Mutating a nanobody against a bacterial DUF5615 protein

The starting design was a 121-residue nanobody, modelled with all three of its binding loops (CDR1, CDR2 and CDR3) resting on a bacterial DUF5615 domain-containing protein. Every structure and change in binding described here was computed, not measured.

Target sequence: MSLQFLIDENLSNQYCIQLLRRSPQLVVHAIGQEGVPGYGAPDPEILRWCEDNDFVLVTEDRRSMPGHLEAHLAAGGHVPGILTLRPWASMGEVIEELLLLADVAVPDDLRDQLVFIPV

Starting nanobody: EVQLVESGGGLVQPGGSLRLSCAASGFSLRLSYMSWVRQAPGKGLEWVATIIQLRDKIDYVDSVKGRFTISRDNAKKSLYLQMNSLRAEDTAVYYCAKESSRSPDPNSFYRGQGTLVTVSS

Numbering is sequential along each chain, with no antibody scheme, and residues are the nanobody's unless labelled as the target's. In CDR1, the G26 backbone hydrogen-bonded to target Q113, while S28, R30 and L31 gathered around target D109. In CDR2, I52 and L54 covered a hydrophobic patch made of target L100, L101 and V119, and R55 paired with target E97. In CDR3, S101 and P104 lay against target L114 and F116, and E99 and R102 formed salt bridges with target R86 and E70, respectively. Each round mutated the parent sequence, meaning the best design up to that point.

Round 1 tried Y33->R in CDR1, where the tyrosine only grazed target R86 and V119. As a result, predicted affinity increased, and the variant became the parent sequence. The arginine lay against target V119 and hydrogen-bonded to its backbone, which probably outweighed the cost of placing a positive charge near target R86.

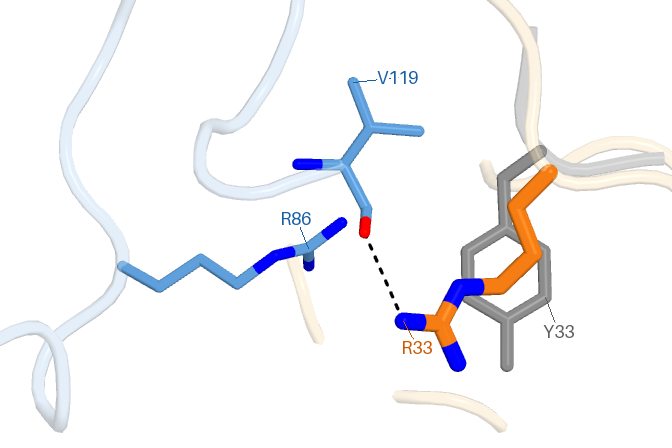
Y33->R near target R86 and V119, with the old side chain gray, the new one orange and target residues blue. Each close-up shows one of several predicted models, with close polar atoms joined by dashes; a bond that most other predictions lack is treated as absent in the text.

Round 2 combined R33->Y with P104->S. The arginine had held target V119, and the proline touched target P87 and F116. The pair rendered the binder far less potent in the prediction and was dropped. The variant could not be placed reliably, so its contacts offer no explanation, though undoing the previous gain plausibly contributed.

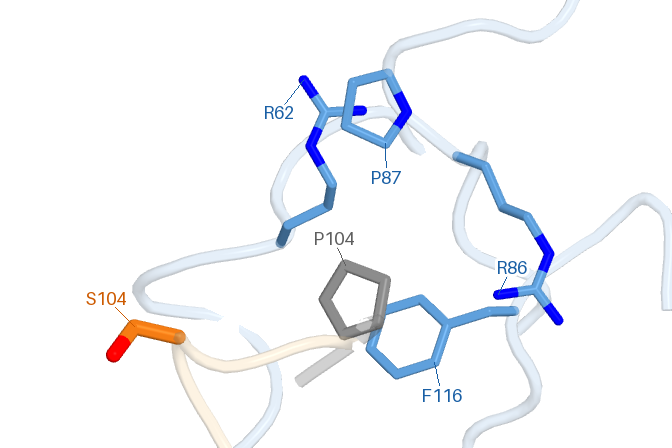
P104->S, overlaid on the parent's pose, with target R62, R86, P87 and F116.

Round 3 made S101->N in CDR3, where the serine rested on target L114. With this mutation, the binder was predicted to bind about equally well, and the parent sequence was kept. Asparagine made the same contact, suggesting that either small polar side chain could serve.

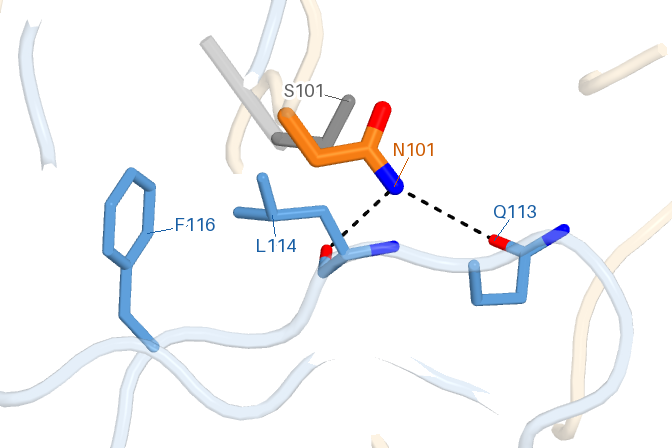
S101->N with target Q113, L114 and F116.

Round 4 tested P104->Y, replacing the proline that met target P87 and F116. What this did was reduce predicted binding, so it was discarded. The tyrosine lay against target R62 instead. Although I52 and E99 gained packing, R102 lost its salt bridge to target E70, perhaps because the large ring displaced the loop.

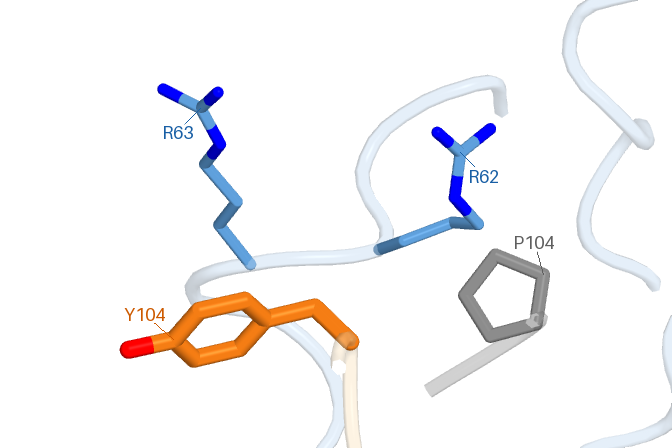
P104->Y with target R62 and R63, the parent overlaid on the new pose.

Round 5 brought together I52->S, L54->N and S100->I. L54 had sat on target L100 and V119, while I52 and S100 only brushed target V119 and F116, respectively. Computed affinity fell sharply, and the set was rejected. No dependable pose emerged. Putting polar groups over a hydrophobic patch is a likely cause, but no mutation was isolated.

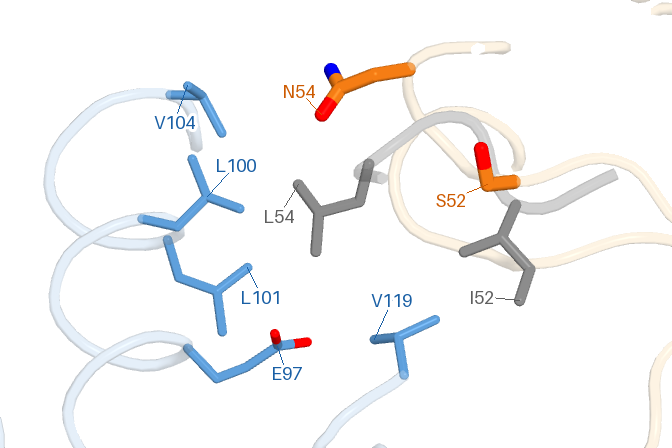
L54->N and I52->S, overlaid on the parent's pose, with target L100, L101 and V119.

Round 6 paired L31->V with R55->Y. The leucine had touched target L101, D109 and L110, and the arginine bonded to target E97 and the target V119 backbone. These mutations made the modelled binder more potent, and both were carried forward. Y55 hydrogen-bonded to the same two partners and packed against target E97, L100 and V119. V31 reached only target D109, and R30 lost a hydrogen bond to the target V104 backbone. The ring's packing may have helped, but either mutation could have driven the gain.

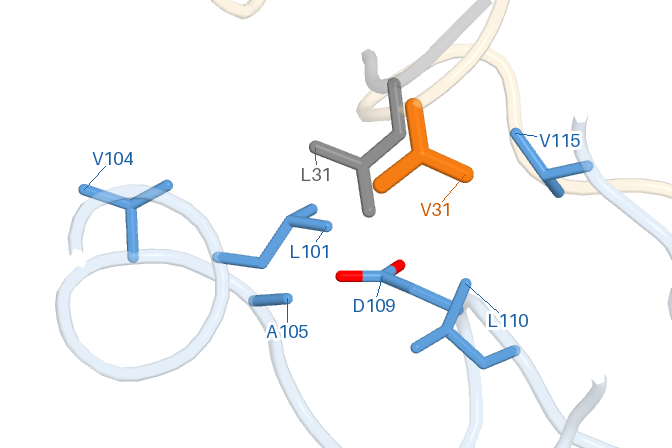
L31->V with target L101, D109 and L110.

Round 7 introduced S32->L at a serine that had little contact with target V119. With leucine there, the binder was expected to bind worse, so serine stayed. L32 reached target V115 and R30 regained its bond to target V104, but hydrogen bonds from G26 to target Q113 and from Y55 to target V119 disappeared. The extra bulk may have shifted the nanobody's seating.

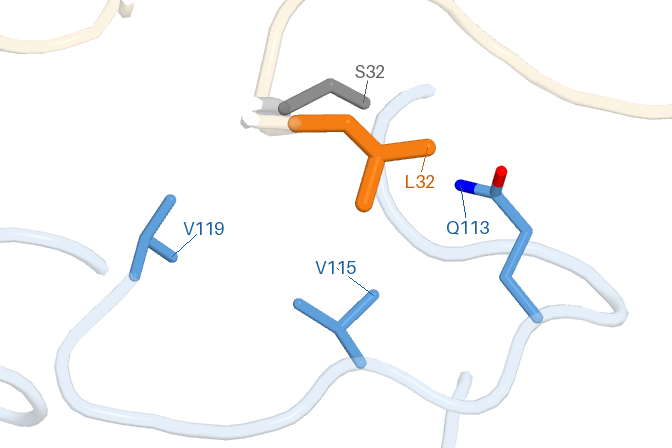
S32->L with target Q113, V115 and V119.

Round 8 applied S28->K, L54->W and E99->W. The serine had hydrogen-bonded to target D109, the leucine covered the hydrophobic patch, and the glutamate paired with target R86. The effect was to cut predicted binding greatly, and the parent sequence stood. The pose was too uncertain to read, although enlarging a contact residue in every loop could well have spoiled the fit.

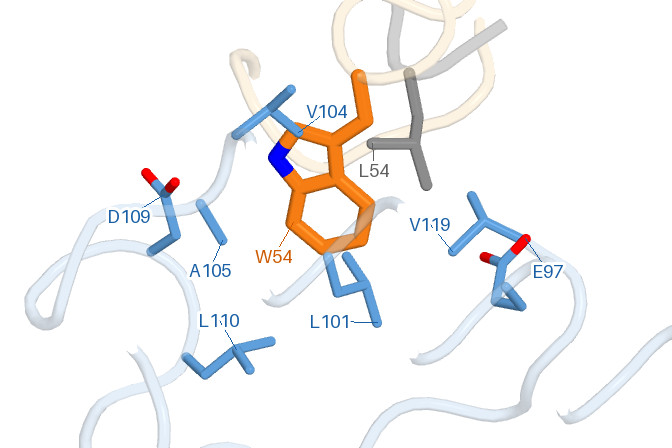
L54->W with target E97, L101, V104 and V119.

Round 9 made D56->N at a CDR2 position with no consistent target contact. Predicted affinity held, and the mutation was not adopted. Asparagine found no partner either, so this charge probably mattered little.

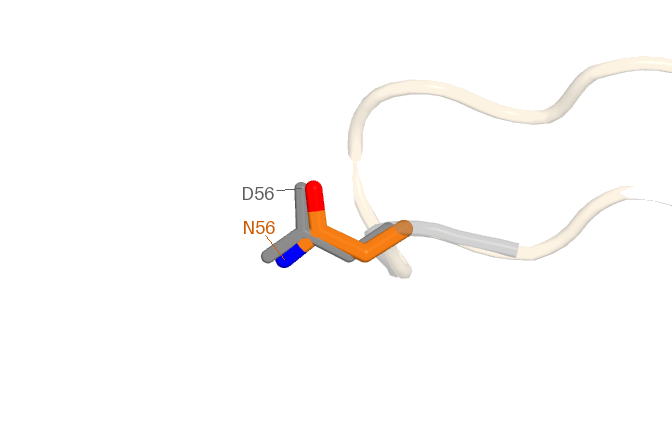
D56->N, with no target residue close enough to draw.

Round 10 combined Y55->F, S103->Y and P104->E. Y55 had hydrogen-bonded to target E97 and V119, while P104 rested on target F116 and S103 skimmed it. The trio left the binder far less potent in the model and was set aside. F55 still packed but had no hydroxyl for those bonds, Y103 met target R62, and E104 left target F116, scarcely reaching target R63. CDR1 contacts also rearranged. The losses at positions 55 and 104 are both plausible causes.

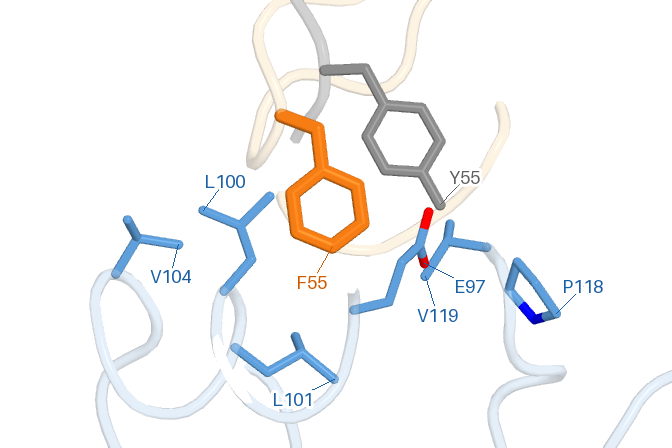
Y55->F with target E97, L100, L101 and V119.

Round 11 tried R30->T, S101->T and S103->D. R30 had formed a salt bridge with target D109, S101 now hydrogen-bonded to the target L114 backbone, and S103 lay at the edge of target F116. With these made, the binder was predicted to bind about as well, and none was kept. T30 still touched target D109, T101 preserved the hydrogen bond while packing against target L114 and F116, and D103 had no regular partner. Either the salt bridge was dispensable or the new packing offset its loss.

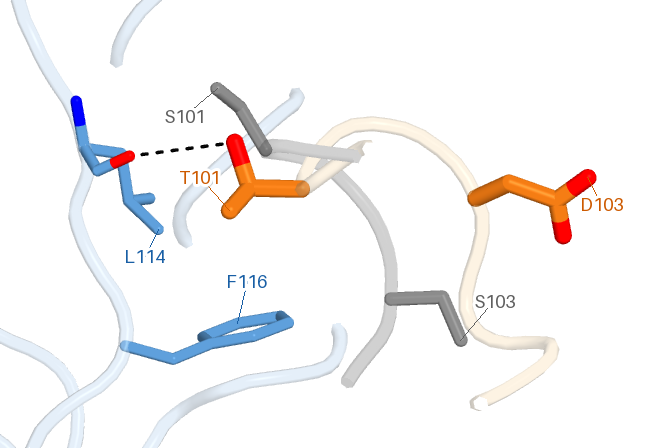
S101->T and S103->D with target L114 and F116.

Round 12 grouped I52->V, S100->G and S101->N. I52 had touched target V119, S100 grazed target F116, and S101 bonded to target L114. Together they reduced computed binding by a wide margin and were rejected. All three positions kept their neighbors, but the hydrogen bonds from position 101 to target L114 and from Y55 to target V119 were gone. Glycine may have loosened CDR3, though the contacts do not fully explain so large a drop.

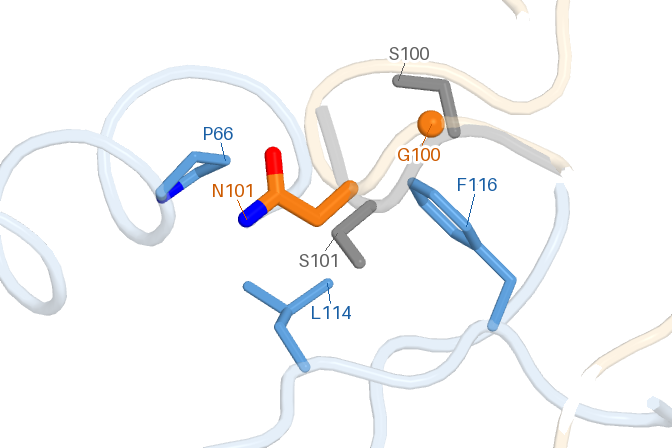
S101->N and S100->G with target P66, L114 and F116.

Round 13 tested Y55->W and R102->W. The tyrosine had linked target E97 and V119, and the arginine paired with target E70. As a result, modelled affinity decreased steeply, and the parent sequence remained. W55 held target E97 but lost target V119, as did the packing of R33. W102 lay across target P66, G67 and E70, with no salt bridge. Aromatic surface apparently could not replace the lost polar bonds.

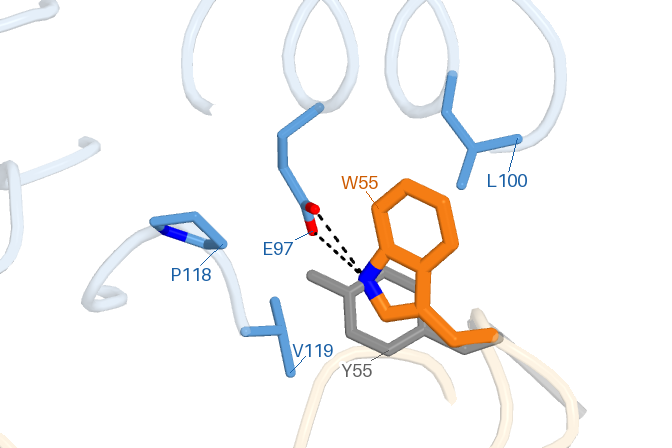
Y55->W with target E97, L100, P118 and V119.

Round 14 joined S101->N to P104->S, at residues that had engaged the target L114 backbone and target F116, respectively. This rendered the binder less potent by prediction, and the pair was dropped. Neither new residue kept a stable contact. Since S101->N alone had been neutral in an earlier parent, losing the proline's packing is the likelier cause.

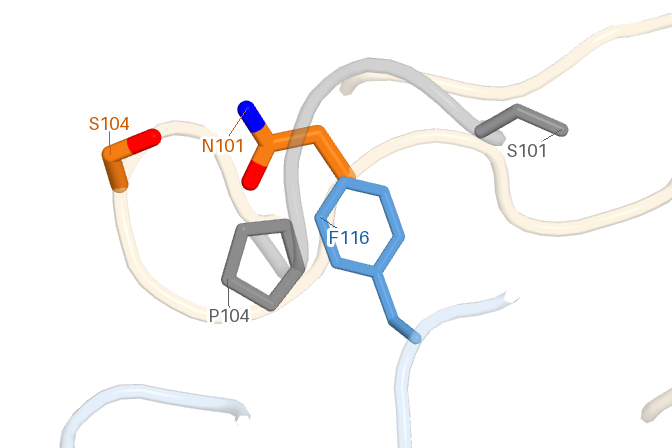
S101->N and P104->S with target F116, the parent overlaid on the new pose.

Round 15 made R30->F at the arginine paired with target D109. With phenylalanine, the binder was expected to bind about equally well, and arginine was retained. The ring spread over target V104, A105 and D109, and the backbone bond to target Q113 passed from G26 to S28. Here, packing seemed able to stand in for charge.

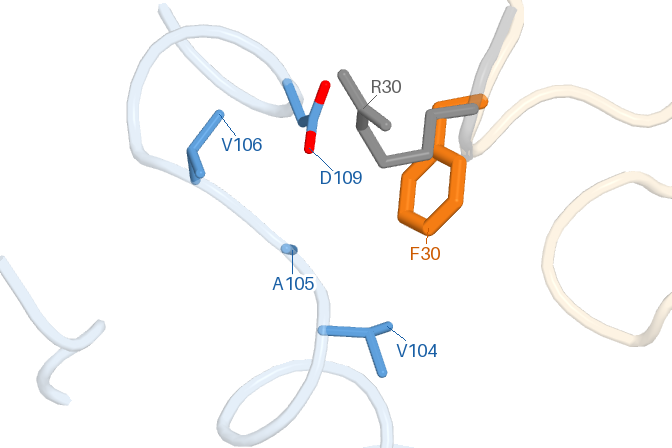
R30->F with target V104, A105, V106 and D109.

Round 16 combined Y55->R, S101->N and S108->D. Y55 had contacted target E97, L100 and V119, S101 bonded to target L114, and S108 had no lasting contact. What the set did was boost predicted binding, making it the new parent sequence. R55 restored the salt bridge to target E97 and kept the bond to the target V119 backbone, while L54 also reached target E97. N101 touched the target only lightly, and D108 had no steady partner. The salt bridge may have helped, but its share cannot be separated out.

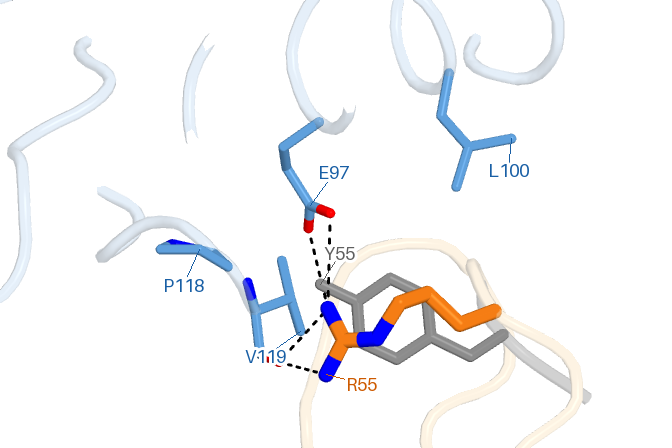
Y55->R with target E97, L100, P118 and V119.

Round 17 tried E99->W alone, replacing the partner of target R86. Predicted affinity decreased, so glutamate stayed. The tryptophan made no consistent contact, R33 lost its hydrogen bond to target V119, and V31 came off target L110. New contacts from R30 and N101 apparently could not make up for these losses and the missing salt bridge.

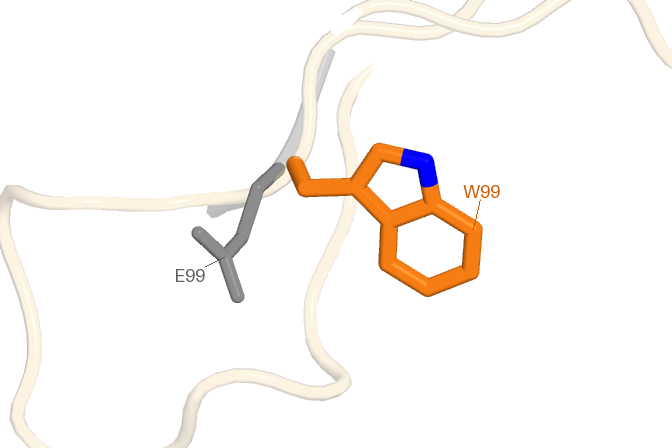
E99->W, the parent overlaid on the new pose, with no target residue near enough to draw.

Round 18 applied R33->Y, E99->Q and P104->S, at residues that had held target V119, R86 and F116, respectively. The combination made the modelled binder far less potent and was discarded. Y33 packed against target V119 without a hydrogen bond, Q99 and S104 lost their partners, and R102 no longer paired with target E70. Several losses probably added up.

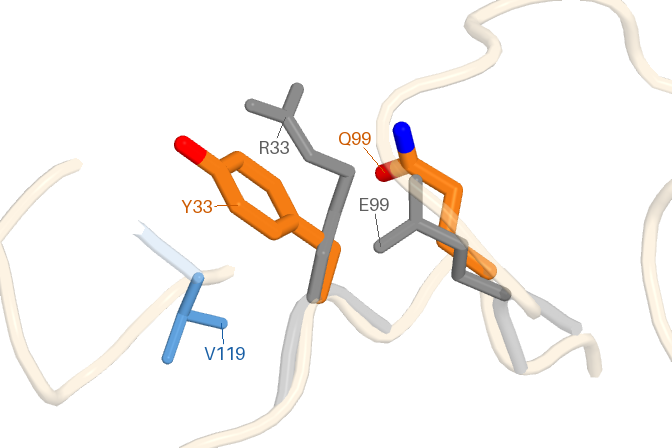
R33->Y and E99->Q with target V119, the parent overlaid on the new pose.

Round 19 tested P104->L at the proline resting on target F116. With leucine, the binder was predicted to bind about as well, and the parent sequence was unchanged. L104 kept target F116 and also met target R86 and P87. Unlike tyrosine, serine or glutamate, it preserved the proline's nonpolar contact, which may explain why it was tolerated.

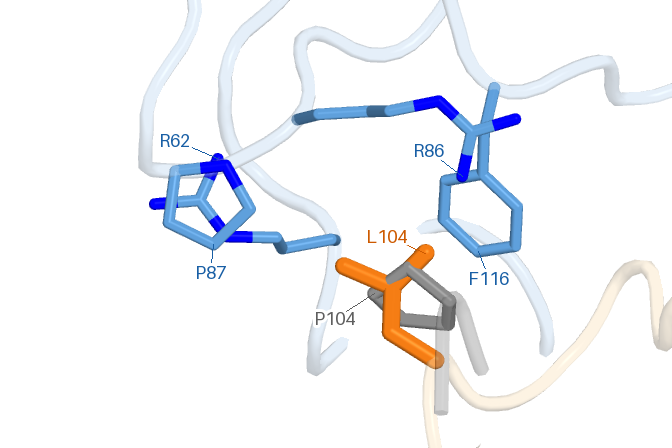
P104->L with target R62, R86, P87 and F116.

The best design was the one from round 16, which differed from the start by L31->V, Y33->R, S101->N and S108->D. It was predicted to bind far better than the starting nanobody, and its interface was modelled with confidence.

Final nanobody: EVQLVESGGGLVQPGGSLRLSCAASGFSLRVSRMSWVRQAPGKGLEWVATIIQLRDKIDYVDSVKGRFTISRDNAKKSLYLQMNSLRAEDTAVYYCAKESNRSPDPNDFYRGQGTLVTVSS

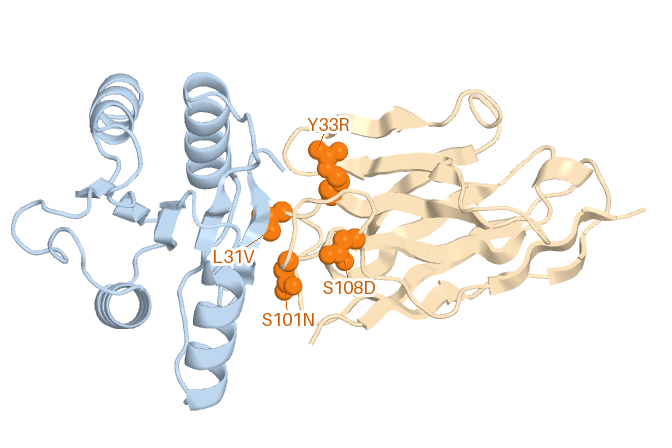
The final complex, with the target pale blue, the nanobody pale orange and side chains that differ from the start as orange spheres.

Against this target, the predictions favor a binder that surrounds target V119 with both packing and hydrogen bonds. That means arginine at 33, the only mutation to help on its own, aliphatic residues at 52 and 54 over the hydrophobic patch, and arginine or tyrosine at 55 to link target E97 with the target V119 backbone. In CDR3, they favor glutamate at 99 for target R86, arginine at 102 for target E70, and proline or leucine at 104 for target F116. In CDR1, S28 and V31 sat against target D109. The evidence for positions 28, 31, 52, 54, 55 and 102 is less certain, because these changed only in combinations.

Positions 30, 56 and 101 appeared to allow some variation. The predictions argue against added bulk at 32, tryptophan in place of the CDR3 salt bridges, and polar residues or tyrosine at 104. More tentatively, they disfavor glycine at 100 and polar side chains at 52 and 54.